# A minibinder for the helical face of a Pop8-like protein

The binder covers a largely hydrophobic, helical surface, edged by strands and loops, on the Ribonucleases P/MRP subunit Pop8-like domain-containing protein from Echinacea.

Target sequence: MDSSADIYLDVMLEFESSAPHVEETMFEGIVTLALKQLHGDVGAAMAVDLVMYNSGNLQGVLRVQESDLVKLWSALTLYGYYESQRCAFTVRKEPSDFIPPKEFRKLEEAELGGCG

Starting minibinder, 70 residues in three helices: MMTPEEVRKEFMKIYHEAEDEAEERGLPESELFRIFNKRKKEFLNSKDVSDEAKDDAKRILEQFDEALNQ

All structures here are computed, so every effect on binding is a prediction, not a measurement. Each mutant is made from and compared with the template, the best design so far. Residues belong to the binder unless identified as the target's.

## Helices 1 and 3 and their surroundings

The first mutant changes tyrosine 15 to phenylalanine and phenylalanine 64 to alanine. Tyr15 lies against target Leu38, His39 and Ser74, and Phe64 against target Ser74, Thr77 and Leu78. The pair ranks about level with the template. Phe15 keeps those partners, while Ala64 only grazes target Trp73, suggesting that neither the hydroxyl at 15 nor the ring at 64 is essential.

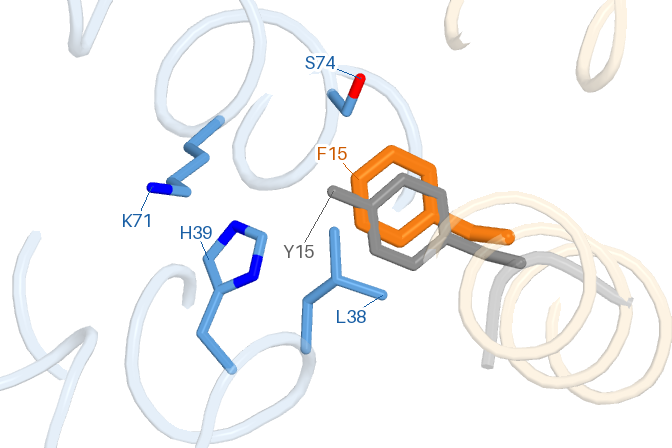
Tyrosine 15 (gray) to phenylalanine (orange), with target Leu38, His39, Lys71 and Ser74 (blue). These views use one predicted model apiece and draw its polar contacts as dashes; the text counts only contacts that most of the models share.

Phenylalanine 11 to isoleucine replaces a helix 1 ring resting on target Leu78. This is predicted to diminish binding. Ile11 still reaches that leucine, but Arg8 loses its hydrogen bond to the target's Tyr79 backbone, and Gln63 its packing against target Trp73 and Val91. The ring may help seat both helices.

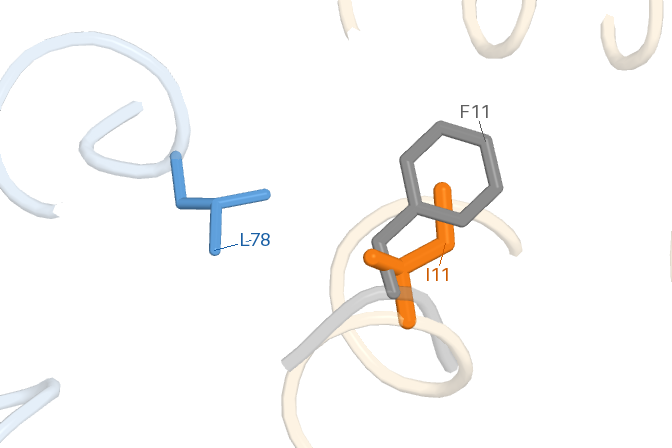
Phenylalanine 11 to isoleucine, with target Leu78.

Histidine 16 to leucine comes with glutamine 63 to glutamate. His16 hydrogen-bonds to the target's Leu38 backbone; Gln63, on helix 3, bonds to target Trp73, Thr77 and Phe89 and touches target Thr90 and Val91. The mutant ranks far lower and cannot be placed reliably. Lost hydrogen-bond donors at either position could be responsible.

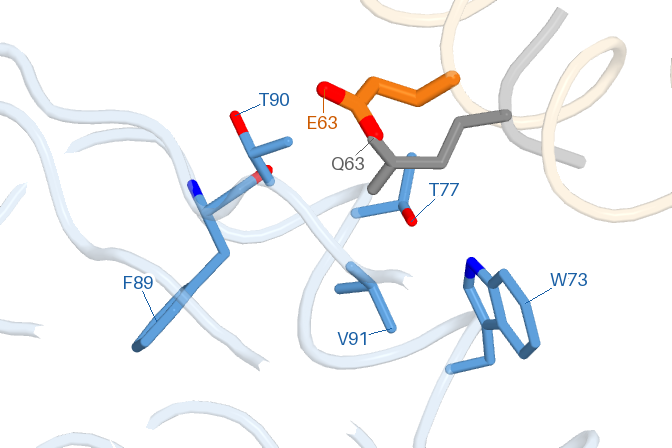
Glutamine 63 to glutamate, with target Trp73, Thr77 and Phe89.

Arginine 59 to phenylalanine alters a helix 3 residue with no stable target partner. Predicted binding is essentially unchanged. The ring meets target Ala88, apparently too peripheral a contact to matter much.

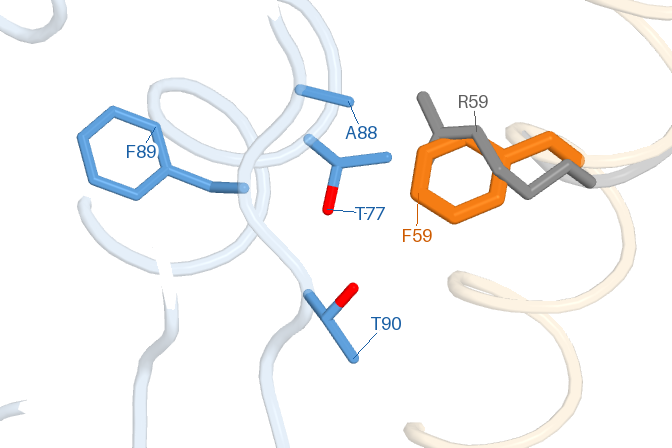
Arginine 59 to phenylalanine, with target Ala88, Phe89 and Thr90.

Methionine 12 to arginine accompanies glutamine 63 to phenylalanine. Met12 nestles among target Gln37, Leu38 and Leu78, while Gln63 links the target's helix and strand. This mutant comes out far behind in the prediction, with no dependable binding position. Charge among leucines could be costly, as could a ring in place of a hydrogen-bonding amide.

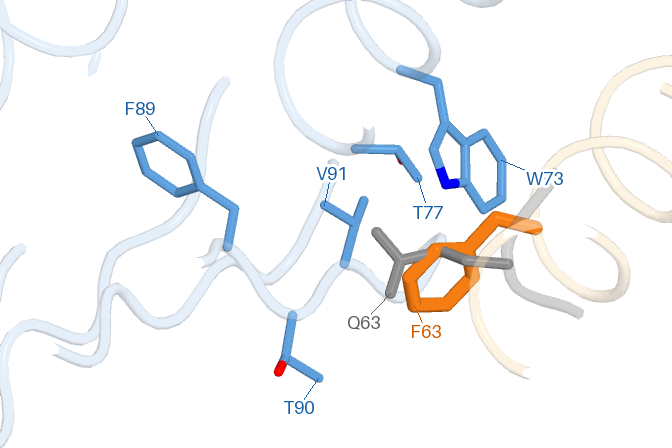
Glutamine 63 to phenylalanine, with target Trp73, Thr77 and Phe89.

Tyrosine 15 to phenylalanine returns with glutamate 29 to leucine and phenylalanine 64 to methionine. Both original rings touch target Ser74, and Glu29, on helix 2, forms a salt bridge with target Lys71. The ranking hardly moves. Phe15 and Leu29 reach target Val70, Met64 touches target Ser74 and Thr77, and Arg59 bonds to that threonine's backbone. These gains may offset the lost bridge.

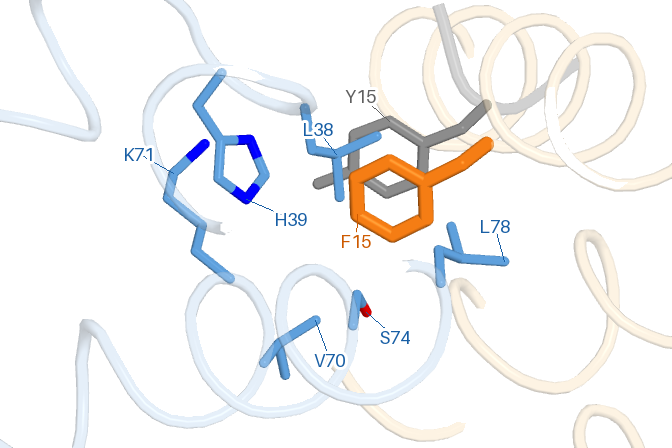
Tyrosine 15 to phenylalanine, with target Leu38, His39, Val70 and Ser74.

Glutamate 62 to lysine reverses a helix 3 charge that has no lasting target contact. The prediction stays about even. Lysine finds no partner either, which probably explains the tolerance.

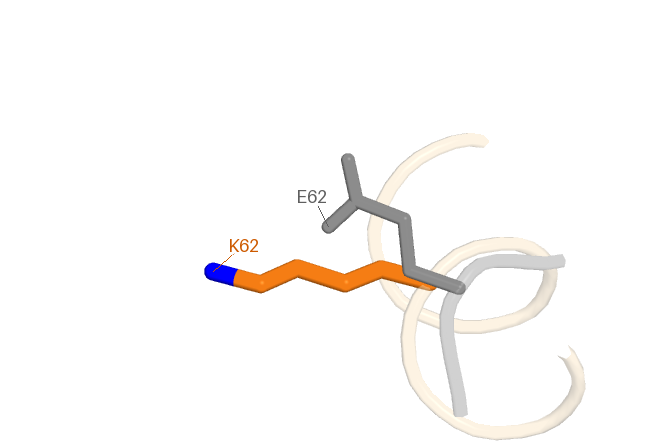
Glutamate 62 to lysine, with no target residue close enough to show.

Another mutant combines glutamate 5 to isoleucine, arginine 8 to tryptophan and phenylalanine 33 to methionine. Glu5 brushes target Tyr81, Arg8 bonds to the backbone of target Leu78 and Tyr79, and Phe33 rests on target Val70. It is a far poorer predicted binder, and its placement is uncertain. Tryptophan probably cannot reproduce arginine's hydrogen bonds, though the other changes may contribute.

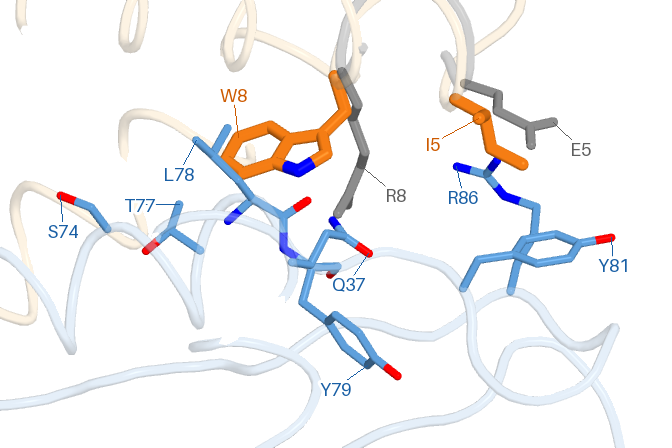
Arginine 8 to tryptophan and glutamate 5 to isoleucine, overlaid on the template's pose, with target Leu78, Tyr79 and Tyr81.

Methionine 12 to threonine, phenylalanine 33 to methionine and glutamine 63 to threonine alter contacts around target Leu38, Val70 and Thr77, respectively. Together they rank lower. Met33 retains target Val70, but Thr12 keeps only target Leu38 and Thr63 only target Trp73, without hydrogen bonds. Threonine may be too short at either site.

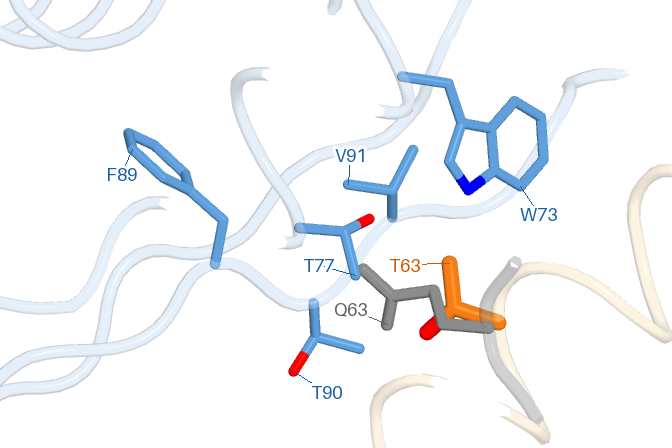
Glutamine 63 to threonine, with target Trp73, Thr77 and Phe89.

## The rim of the interface

Leucine 32 to histidine changes a helix 2 residue lacking consistent target contact. It is predicted to boost binding, and His32 enters the template. Histidine has no steady partner either, so the contacts do not explain the gain.

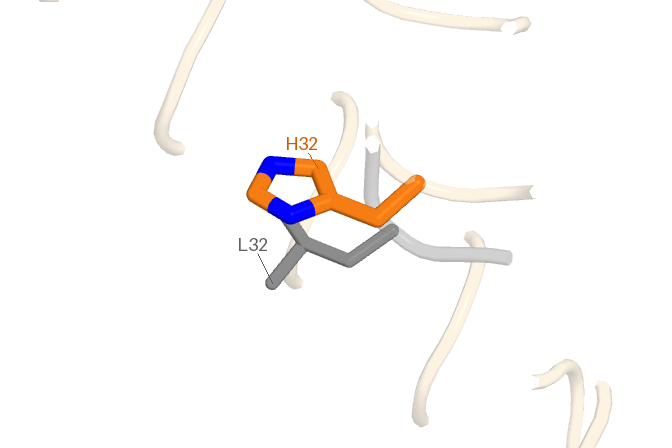
Leucine 32 to histidine, with no target residue close enough to show.

Glutamate 66 to threonine replaces a helix 3 residue that skims target Trp73. The mutant ranks alongside the template and is not kept. Thr66 settles against that ring while Glu29 loses contact with target Val70, possibly an even trade.

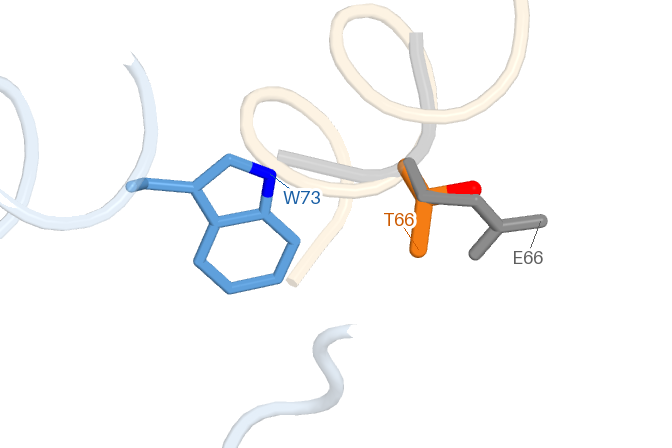
Glutamate 66 to threonine, with target Trp73.

Methionine 1 to glycine is paired with arginine 59 to phenylalanine. Met1 has no stable partner, and Arg59 now grazes target Ala88. The pair comes out ahead in the prediction and becomes the template. Gly1 remains unengaged, Phe59 lightly brushes target Ala88, Phe89 and Thr90, and Glu29 loses target Val70. These contacts explain little, and Phe59 alone was neutral on the earlier template, so neither change can take the credit.

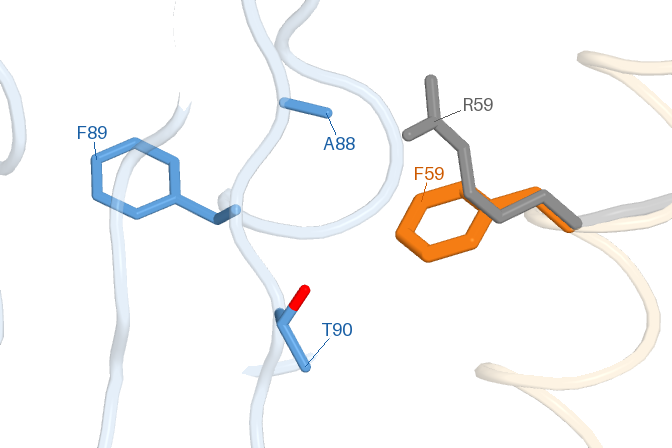
Arginine 59 to phenylalanine, with target Ala88, Phe89 and Thr90.

## Across the target's helices

Tyrosine 15 to phenylalanine now joins glutamate 29 to asparagine. Tyr15 touches target Leu38, His39 and Ser74; Glu29 has no steady partner in this template. The result is a poorer predicted binder. New contacts include Phe15 and Glu19 with target Lys71, and Asn29 with target Val70. However, Gln63 loses packing against target Trp73 and Val91, and Phe64 leaves target Leu78, suggesting a costly shift of helix 3.

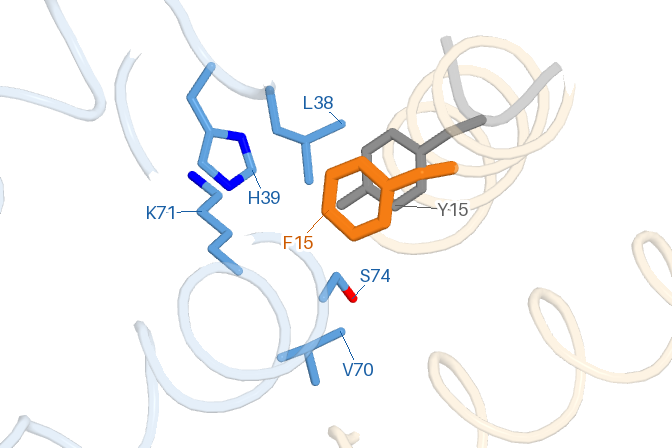
Tyrosine 15 to phenylalanine, with target Leu38, His39, Lys71 and Ser74.

Histidine 16 to glutamate, aspartate 56 to glutamine and glutamate 66 to aspartate come together. His16 bonds to the target's Leu38 backbone, Asp56 skims target Arg86, and Glu66 leans on target Trp73. Predicted binding diminishes sharply, and no reliable arrangement emerges. One possible cause is that glutamate cannot donate a hydrogen bond to a backbone carbonyl.

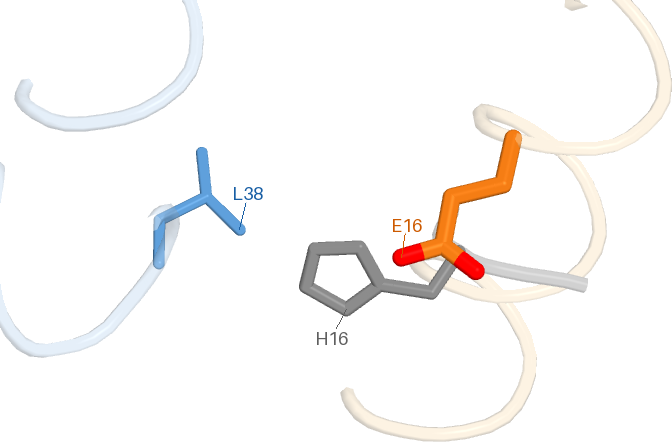
Histidine 16 to glutamate, with target Leu38.

Glutamate 5 to lysine, leucine 44 to alanine and phenylalanine 64 to isoleucine span all three helices. Glu5 touches target Tyr81, Leu44 has no regular partner, and Phe64 covers target Ser74, Thr77 and Leu78. This mutant ranks higher, and all three changes carry forward. Lys5 keeps target Tyr81, Ala44 stays unengaged, and Ile64 holds target Thr77 and Leu78. Glu29 regains its bridge to target Lys71, Ile60 reaches target Leu78, and Gln70 meets target Leu69. The compact isoleucine may allow closer seating, but its effect is not isolated.

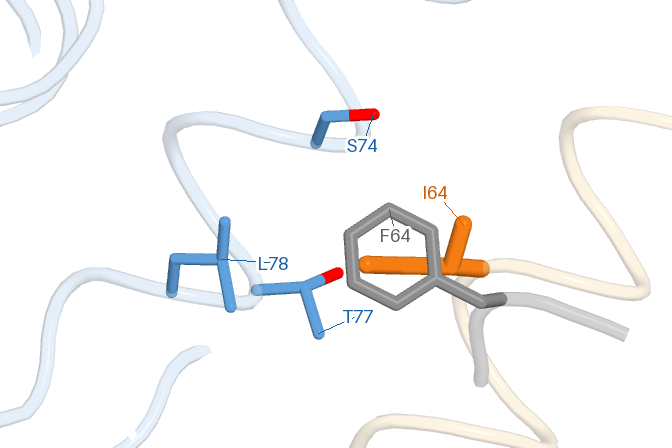
Phenylalanine 64 to isoleucine, with target Ser74, Thr77 and Leu78.

Lysine 5 to aspartate is combined with phenylalanine 59 to leucine and glutamine 63 to methionine. Lys5 contacts target Tyr81, Phe59 contacts target Thr90, and Gln63's hydrogen bonds now extend to the target's Val91 backbone. The mutant falls far behind in the prediction, without a trustworthy placement. Methionine's lack of an amide is a plausible cause, though not separable from the other changes.

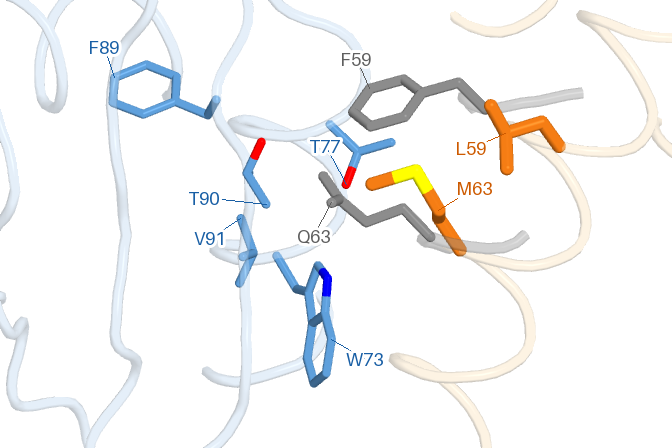
Glutamine 63 to methionine and phenylalanine 59 to leucine, with target Trp73, Thr77, Phe89, Thr90 and Val91.

Phenylalanine 33 to leucine replaces the helix 2 ring lying on target Val70. This change is predicted to diminish binding greatly. Leu33 still touches that valine and Ile64 gains target Ser74, but Ile60 and Ile64 lose target Leu78, and Leu68 loses target Val70. The ring may brace helix 3 against the target.

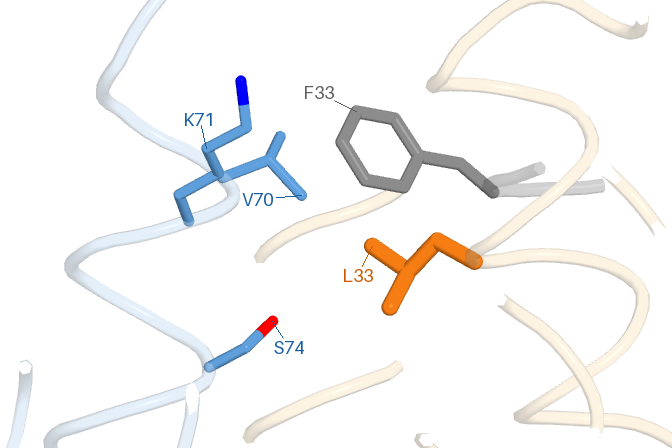
Phenylalanine 33 to leucine, with target Val70, Lys71 and Ser74.

## The whole interface

The best design carries Gly1, Lys5, His32, Ala44, Phe59 and Ile64. It ranks far higher than the start, and its interface is confidently predicted.

Final sequence: GMTPKEVRKEFMKIYHEAEDEAEERGLPESEHFRIFNKRKKEFANSKDVSDEAKDDAKFILEQIDEALNQ

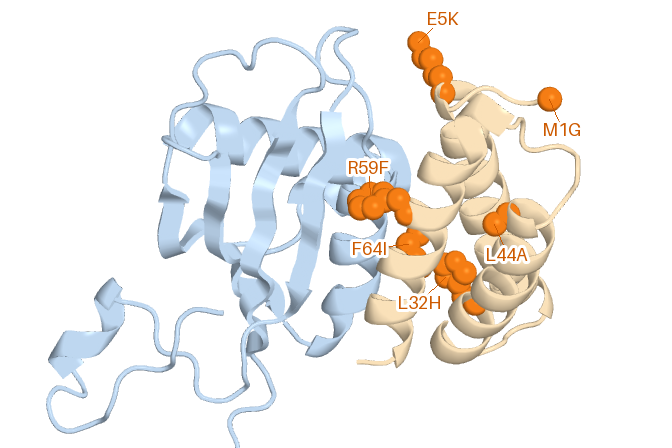
The final complex, with the target pale blue, the binder pale orange and side chains that differ from the start as orange spheres.

The predictions favor hydrophobic cover over target Leu38, Val70 and Leu78. Phe11 and Phe33 have the clearest support, since a smaller aliphatic residue at either ranks lower on its own. Met12, an aromatic ring at 15, Ile60 and a nonpolar residue at 64, which need not be aromatic, complete the patch.

Around it, they favor side chains that donate hydrogen bonds to the target's backbone: Arg8, His16 and Gln63. Every mutant replacing one ranks lower, although always alongside other changes. Positions 59, 62 and 66 tolerate some variation, and the Glu29 salt bridge appears replaceable. The changes to avoid, by these predictions, are shrinking the rings at 11 and 33, putting a charged or short polar residue at 12, and removing those hydrogen-bond donors.